Fitting a nanobody to archaeal ribonuclease P protein component 4

The surface this nanobody covers on archaeal ribonuclease P protein component 4 is built from strands, the loops around them and the edge of a helix. It mixes hydrophobic side chains with charged ones, many of them lysines and arginines.

Target sequence: MAKKRITNREARRIAQARMARLLDLAAIEVREGREERSRRYVTLARSIGMRTKTPMLKDRPYCKKCMIALIPGHNCRIRLRSDRVVVHCLSCGSVRRIPYLREKRGEQNGQEKETGTDRKRQRPQANNTHR

Starting nanobody: EVQLAESGGGLVEPGGSLRLSCAASGRTSSIYFMGWGRQAPGKQRELVATIENDGGTIYVDSVKGRFTISRDNAKNTVYLQMNSLKPEDTAVYYCNALTLLSTDDFSESWGQGTQVTVSS

Structure prediction before any mutation:
């Protein structure tokens, strides 16, 4: 790691560029059927990001369980169900249910929910959960 | 990053039609849903319609049969055809896109909005 002649800002830019390259390669490897290679590229990109405190790139998704690059409609399925985004990694079979993110959604829009659990009873949610 | 640009809003009489457009630019290959939300004065933003990568569509009940969402992948553009407009459809309409960050996280991008006003 060259730290003599570059600033922290320059180091982060270099890391970002390398991570982007690796994550792009990881997606190519999935399309080519080389899943192990995809996982190695994602793992390396994560390692670079951790060392340089560079966050993973927002538009190059990967599976948190098996580290494969995710390609919409190819090796993962995403659905909007009720208040959740459901992500299914078809390579390892993991299923994650992510709450529809109120905090991320509200860019100044406020995240104050309605007061209750049932505003219109669109879904039954009584004290008895047998439904 | 993904950037969204809406157009097509305006003033229309009840029963009229409008077509909204939203062009996406940037890293559009990671978008799973594009869609439209709307926010009427004094109300919270609500989802109106979404379209998935494979063409599947979902509409809120209040617009079913009147609104049609469609996508032109070559232009990275999503359209909302709004027919039989009612005064209660008056709102700022926002385009949105959901991009996946990982199996545990996603990001939303929203446009600046375009005003739709339905009144006599």
């Amino acid at each position: 790691m060259a730290k003599k002649r570059i600033t922290n800002r320059e180091a982060r830019r270099i890391a970002q560029a390398r991570m982007a390259r690796l994550l792009d390669l990881a997606a190519i490897e999935v399309r080519e059927g080389r899943e192990e290679r995809s996982r190695r590229y994602v793992t390396l990109a994560r390692s670079i990001g951790m060392r340089t405190k560079t966050p993973m790139l927002k538009d190059r998704p990967y599976c948190k369980k098996c580290m494969i690059a995710l390609i919409p409609g190819h090796n993962c399925r995403i659905r909007l169900r009720s208040d959740r985004v459901v992500v299914h990694c078809l390579s390892c079979g993991s299923v994650r249910r992510i709450p529809y993110l109120r905090e991320k959604r509200g860019e100044q829009n406020g995240q104050e929910k309605e007061t209750g659990t049932d505003r219109k009873r669109q879904r039954p949610q009584a004290n008895n959960t047998h439904r | 990053e993904v950037q969204l640009a809406e157009s097509g809003g305006g003033l229309v009489e009840p029963g009229g039609s409008l077509r909204l457009s939203c062009a996406a630019s940037g890293r559009t290959s990671s978008i799973y849903f594009m869609g439209w939300g709307r926010q009427a004065p004094g109300k919270q933003r609500e989802l109106v319609a979404t379209i998935e990568n494979d063409g599947g569509t979902i509409y809120v009940d209040s617009v079913k049969g009147r609104f049609t969402i469609s996508r032109d992948n070559a232009k990275n553009t999503v359209y909302l055809q709004m027919n039989s407009l009612k005064p209660e459809d008056t709102a700022v309409y926002y385009c949105n896109a959901l991009t996946l960050l990982s199996t545990d996280d996603f990001s939303e991008s929203w446009g600046q909005g375009t005003q739709v006003t339905v009144s006599s």

All structures and effects described here come from computation, and none has been confirmed by experiment. Numbering runs sequentially along each chain and follows no antibody scheme.

At the start, the binder's CDR1 loop lays Y32 and F33 across target P72, I78, R79 and L80. Its CDR3 loop sets L100 against target P61, I78 and V87, and F106 against a patch that includes target V85, I98 and Y100. Each variant is made from the best design so far, the incumbent, and compared with it.

Problem: What does S102M do in CDR3?

Solution: It is predicted to bind far worse, so the starting design stays. The serine rests against target Y62 and K64, while the methionine variant cannot be placed on the target with confidence. A long side chain may not fit this bend of the loop.

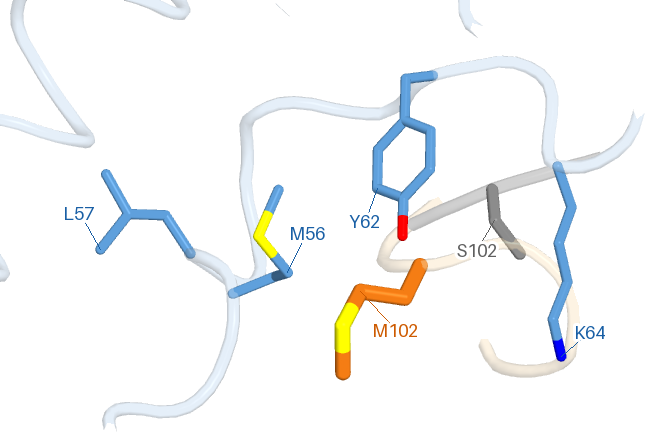
S102M is shown near target Y62 and K64, with the old side chain gray, the new one orange and target residues blue. Each close-up shows one of several predicted models, with close polar atoms joined by dashes; the description keeps to bonds found in a majority of the models.

Problem: How does I58Y in CDR2 fare?

Solution: The predicted effect is positive, and this variant becomes the incumbent. Isoleucine only grazes target L80, whereas tyrosine lies against it, plausibly because the ring reaches farther. The binder also shifts, giving its D105 a salt bridge to target R102 and bringing its F106 against the same arginine, so the gain may not be purely local.

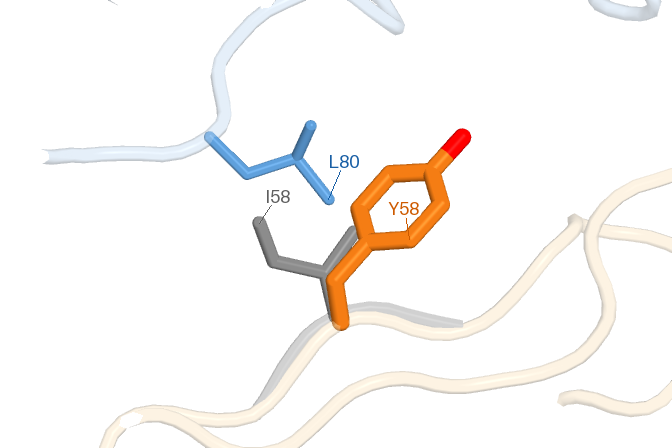
I58Y is shown beside target L80.

Problem: What happens with Y32L+L101S, in CDR1 and CDR3?

Solution: This is expected to be a much weaker binder and is dropped. In the incumbent, Y32 covers target P72 and I78, while binder L101 leans on target K58 and forms a backbone hydrogen bond with target Y62. The variant has no reliable pose, and this pair alone cannot tell us which edit is responsible.

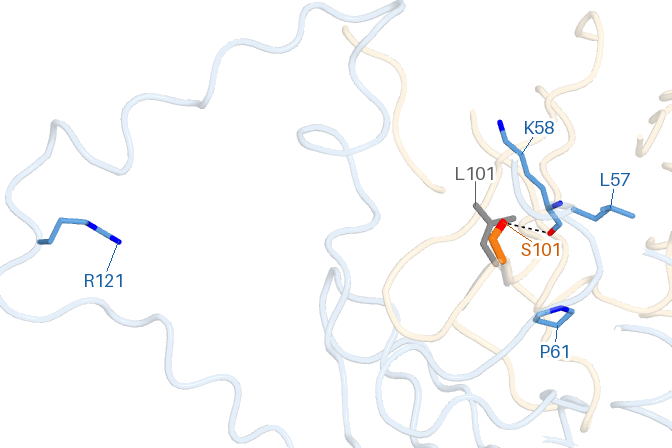
L101S is drawn with target L57, K58 and P61.

Problem: What about E52D+L100S, which shortens side chains in CDR2 and CDR3?

Solution: The pair is predicted to be very harmful. Binder E52 forms a salt bridge with target R79, and binder L100 nestles among target P61, I78 and V87. Aspartate keeps the charge with less reach, and serine gives up hydrophobic bulk. Either could explain why no convincing complex emerges.

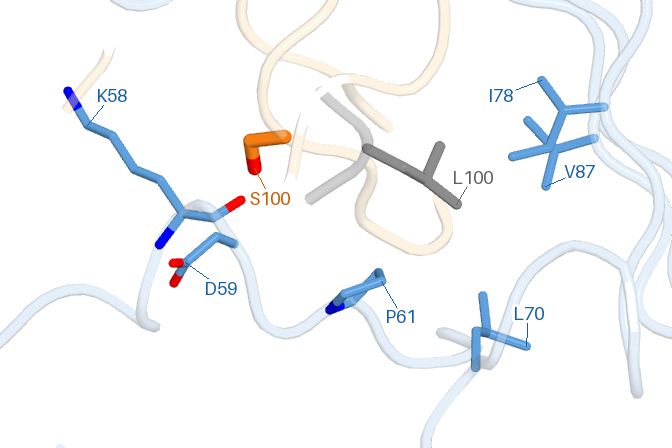
L100S appears with target P61, L70, I78 and V87.

Problem: How does CDR1 respond to S30Y?

Solution: The variant is predicted to bind worse. Serine sits against target D59 and hydrogen-bonds to its backbone, while tyrosine reaches to target P61 and P72 instead. The binder moves, separating its S102 from target Y62 and its F106 from target R102. Making room for the ring seems to cost more than the ring returns.

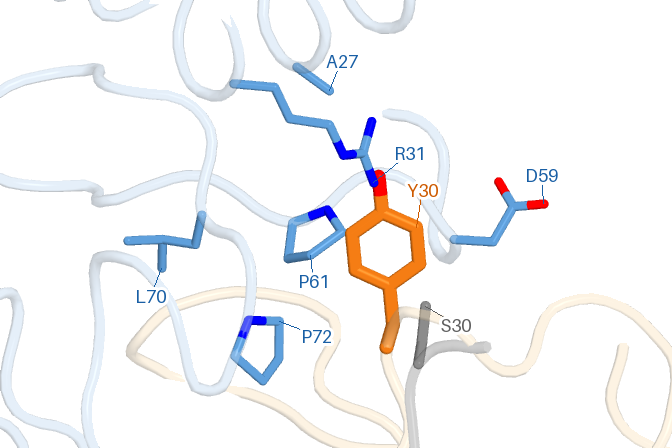
S30Y is shown among target D59, P61, L70 and P72.

Problem: What comes of Y32L+D105K, in CDR1 and CDR3?

Solution: The predicted effect is strongly negative, with no dependable pose. One edit removes the ring covering target P72 and I78. The other turns the salt bridge partner of target R102 into a like charge. Both are plausible causes, though Y32L has now appeared in two large losses.

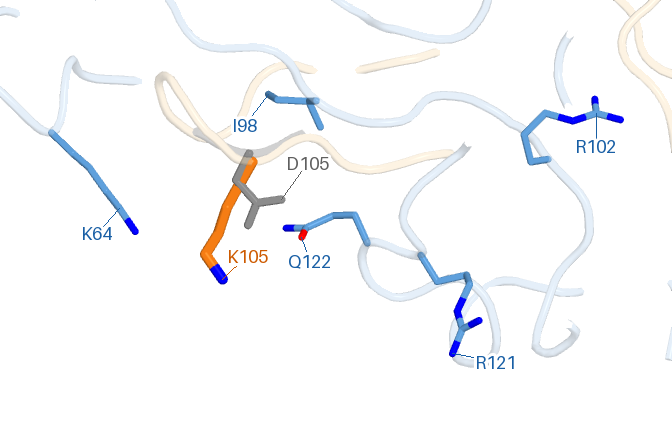
D105K is drawn with target K64, I98 and R102.

Problem: What does adding a hydroxyl in CDR1 with F33Y change?

Solution: It is predicted to be harmful. Phenylalanine spans target I78, R79, L80 and V85, but tyrosine keeps only L80, suggesting that a polar tip suits this largely hydrophobic patch poorly. In the shifted pose, binder L98 meets target L80 and binder E108 hydrogen-bonds to target Y100. However, binder L47 and T50 leave that tyrosine, and binder Y58 leaves target L80.

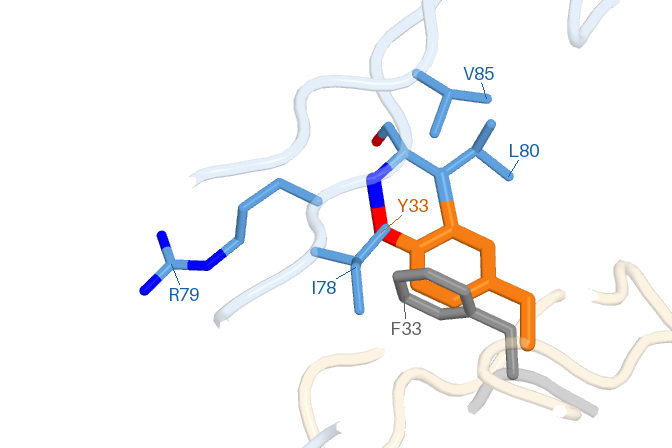
F33Y is shown with target I78, R79, L80 and V85.

Problem: What if both CDR1 rings change, as in Y32I+F33W?

Solution: The result is expected to be a far weaker binder, and its placement is uncertain. The incumbent's two rings together cover target P72, I78, R79, L80 and V85. Isoleucine lacks a flat aromatic face and tryptophan needs more room, but their effects cannot be separated here.

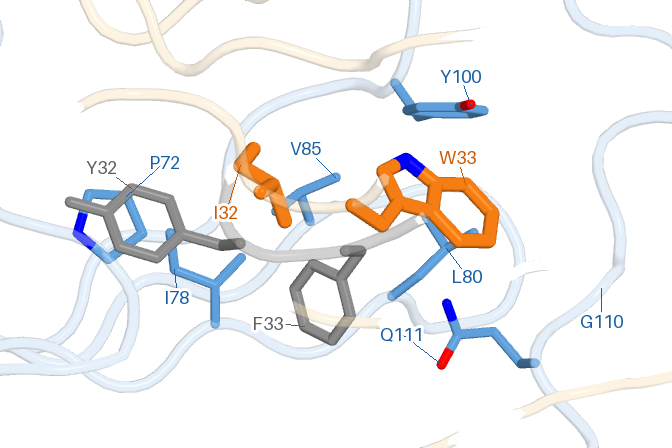
Y32I+F33W appears with target P72, I78, L80 and V85.

Problem: How does S30W+F106Y, in CDR1 and CDR3, compare?

Solution: It is predicted to bind worse. Tryptophan touches target D59 and P61 but lacks serine's hydrogen bond. The new tyrosine keeps target V85, I98 and Y100, hydrogen-bonds to the backbone of target P99 and loses target R102. As the pose moves, binder L98 gains target V85, while binder F33, T50 and Y58 part from target R79, Y100 and L80, respectively. Bulk at binder position 30 is again a suspect, though either edit could contribute.

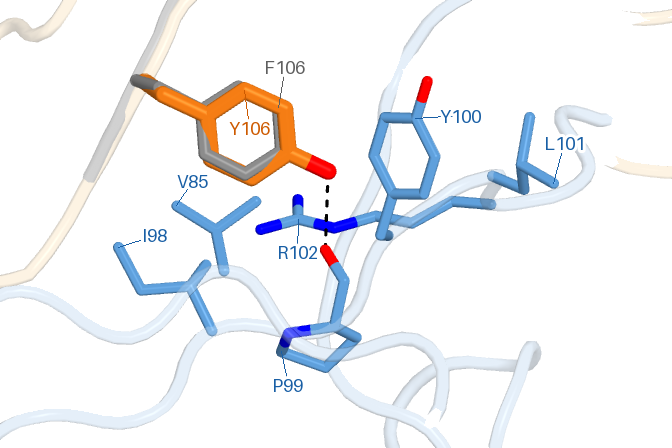
F106Y is drawn with target V85, I98, P99, Y100 and R102.

Problem: What does F106M do on its own in CDR3?

Solution: The predicted effect is negative and large. Phenylalanine lies across target V85, I98, P99, Y100 and R102, and with methionine no trustworthy pose remains. Both side chains are hydrophobic, so this patch probably calls for the breadth and rigidity of a ring.

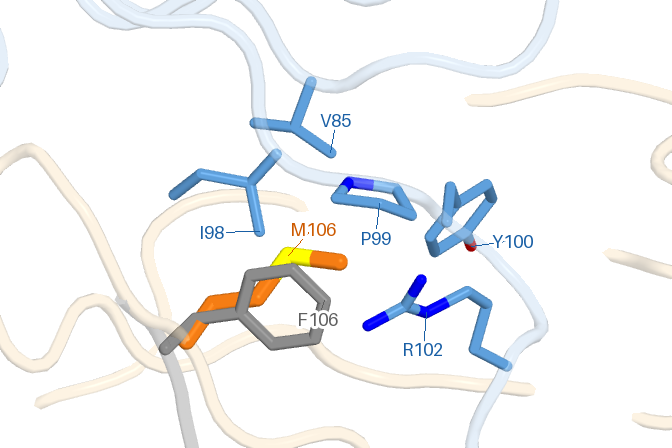
F106M is shown among target V85, I98, P99, Y100 and R102.

Problem: And S107L, one position along?

Solution: This variant is expected to be a weaker binder. Serine and leucine both merely brush target K58, so the local contacts do not explain it. The pose does shift: binder E108 gains a hydrogen bond to the backbone of target L101, while binder F33 loses target L80 and binder F106 loses target R102.

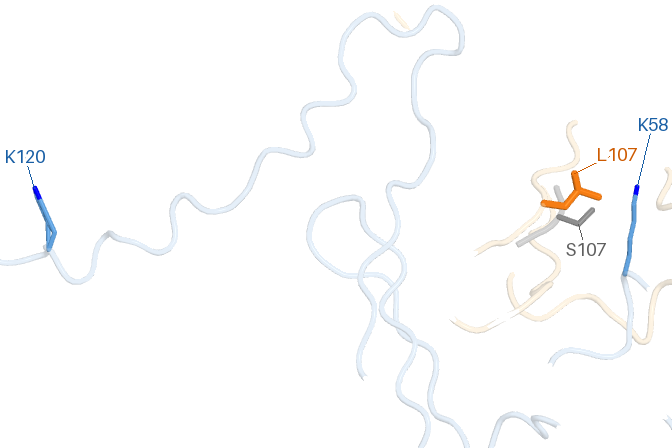
S107L appears with target K58 and K120.

Problem: What follows from S29R+Y32F in CDR1?

Solution: The pair is predicted to bind better and joins I58Y in the incumbent. Phenylalanine keeps the ring on target P72 and I78 and adds target V85, a sensible match for a less polar side chain. Binder S29 had no lasting contact, and the arginine lands near target R60, a like charge with no obvious benefit. In the new pose, binder S30, L98 and L100 gain target P61, L80 and P72, respectively, while binder F33 gives up target I78, R79 and V85. Neither edit can take the credit alone.

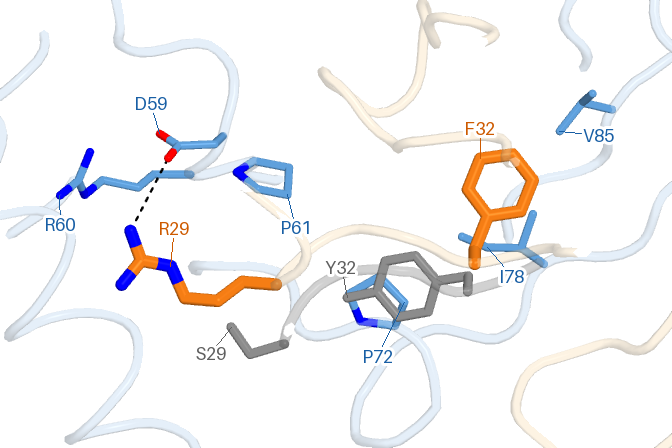
S29R+Y32F is drawn with target R60, P72, I78 and V85.

Problem: What is the effect of D104M in CDR3?

Solution: It is predicted to be harmful. Aspartate forms salt bridges with target K64 and R96, and methionine touches both without offering a charge. The lost pairing probably outweighs what the shifted pose adds, namely binder E52 against target R79 and hydrogen-bonded to the target L80 backbone, and binder L98 against target Y100.

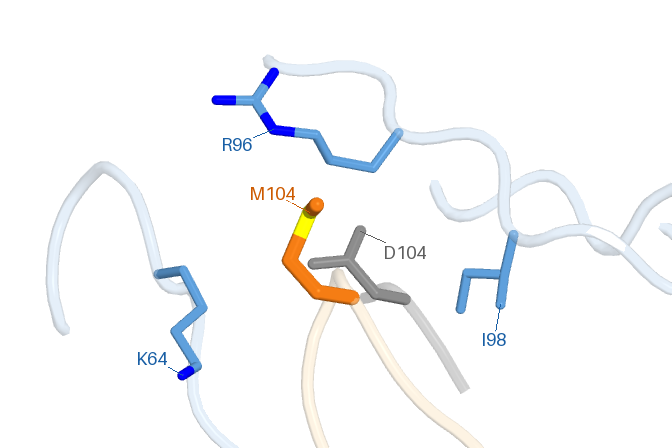
D104M is shown with target K64, R96 and I98.

Problem: How does CDR3 take L101R+T103S?

Solution: The predicted effect is about neutral, and the incumbent stays. Arginine lies along target K58 as leucine did, despite the like charge. Threonine rested on target R96, while serine, in a shifted pose, touches target C63 and hydrogen-bonds to the backbones of target Y62 and K64. The edits may offset each other, or both may matter little.

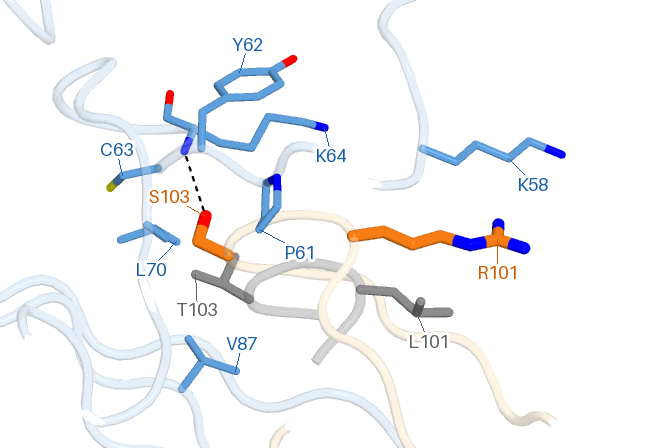
L101R+T103S appears with target K58, Y62, C63 and K64.

Problem: Where does L98H+L100A, also in CDR3, lead?

Solution: It is predicted to bind much worse, with no credible pose. Binder L98 covers target L80, and binder L100 sits against target P61, P72 and I78. Both edits reduce hydrophobic surface. Shrinking L100 has now accompanied two large losses, although always with a second edit.

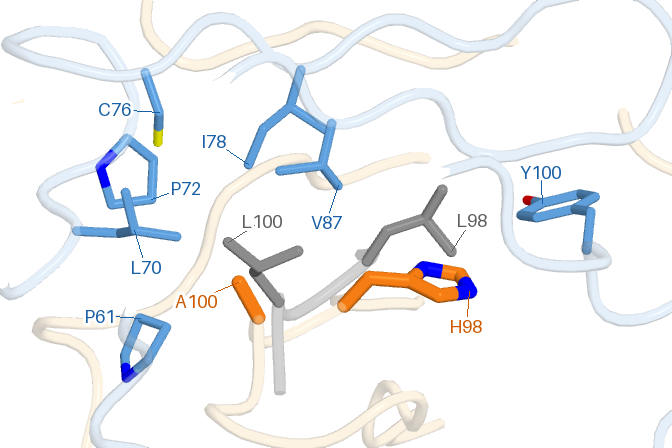
L98H+L100A is drawn with target P61, P72, I78 and Y100.

Problem: What does L101S do by itself in CDR3?

Solution: It is predicted to be harmless but brings no clear gain, so it is not kept. Serine still touches target K58 and adds a hydrogen bond to its backbone. The binder resettles, with its S102 against target K64 and its T103 bonded to the backbones of target Y62 and K64, while its D104 loses the salt bridge to that lysine. This points to Y32L as the trouble in Y32L+L101S, although the incumbent has changed since.

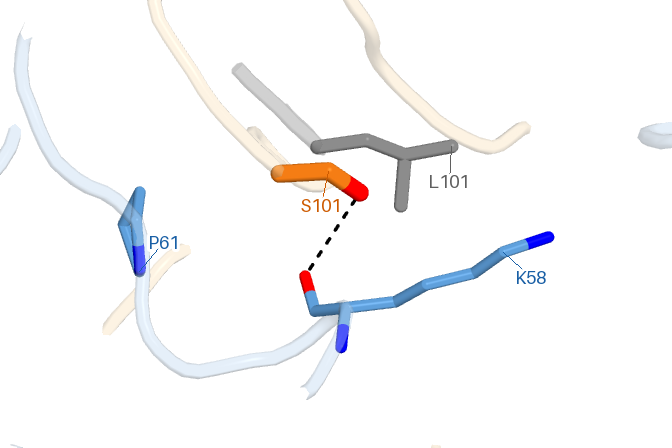
L101S is shown beside target K58 and P61.

Problem: How does T103A+D105S in CDR3 turn out?

Solution: The pair is predicted to be helpful and is carried forward. Threonine's contact with target R96 gives way to an alanine that skims residues including target Y62, L70 and V87. Binder position 105 only grazes target I98 before and after, its earlier salt bridge already gone. The pose shifts so that binder L101 rests on target D59 and forms a backbone hydrogen bond with it. Smaller side chains may let the loop settle better, but neither edit is isolated.

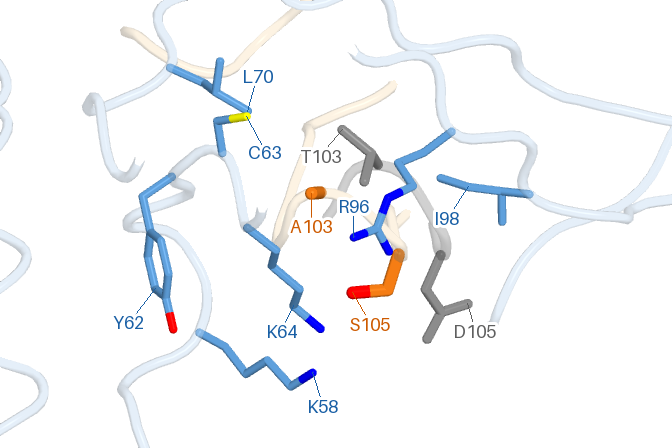
T103A+D105S appears with target Y62, K64, L70, R96 and I98.

Problem: What does N53S+S107K do, in CDR2 and CDR3?

Solution: Predicted binding is about the same, and the incumbent stays. Asparagine touches target G73 and hydrogen-bonds to the backbone of target P72, while serine bonds to the G73 backbone, perhaps an even trade. Binder position 107 makes no steady contact as either serine or lysine.

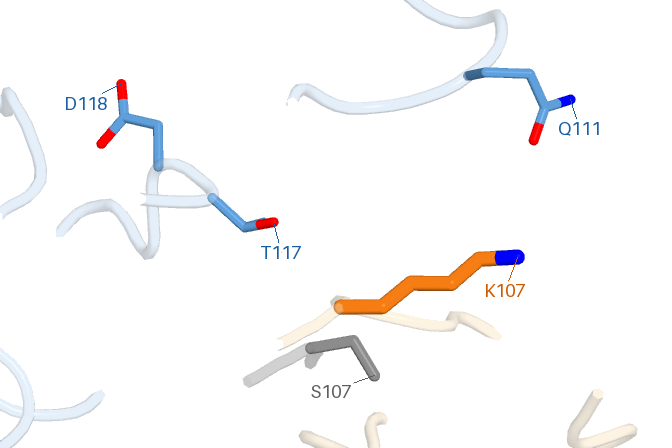
S107K is drawn with target Q111, T117 and D118.

The best design overall carries S29R+Y32F+I58Y+T103A+D105S. It is predicted to bind far better than the start, and its interface is modelled with confidence.

Final nanobody: EVQLAESGGGLVEPGGSLRLSCAASGRTRSIFFMGWGRQAPGKQRELVATIENDGGTYYVDSVKGRFTISRDNAKNTVYLQMNSLKPEDTAVYYCNALTLLSADSFSESWGQGTQVTVSS

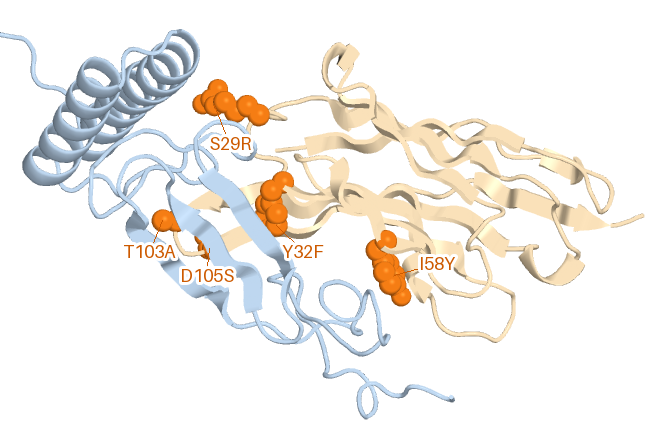
The final complex shows the target in pale blue and the binder in pale orange, with side chains that differ from the start as orange spheres.

For this target, the predictions favor a hydrophobic center with charge pairing at its edges. The center wants an aromatic ring at binder position 32, over target P72, I78 and V85, and phenylalanines at binder positions 33 and 106, on target L80 and on target V85, I98 and Y100, respectively. Binder leucines 98 and 100 complete it, though the evidence for them and for position 32 comes from paired edits. At the edges, the predictions favor binder D104 between target K64 and R96, and tyrosine at binder position 58, which ends up against target R105. The best design also keeps its acidic E52 and D54 beside target R79.

Binder position 101 appears tolerant, and small side chains at 103 and 105 are favored as a pair. The changes to avoid in the binder, by these predictions, are bulk at 30 or 102, leucine at 107, a hydroxyl on the ring at 33, loss of the ring at 32 or 106, a small residue at 100 and loss of the negative charge at 104.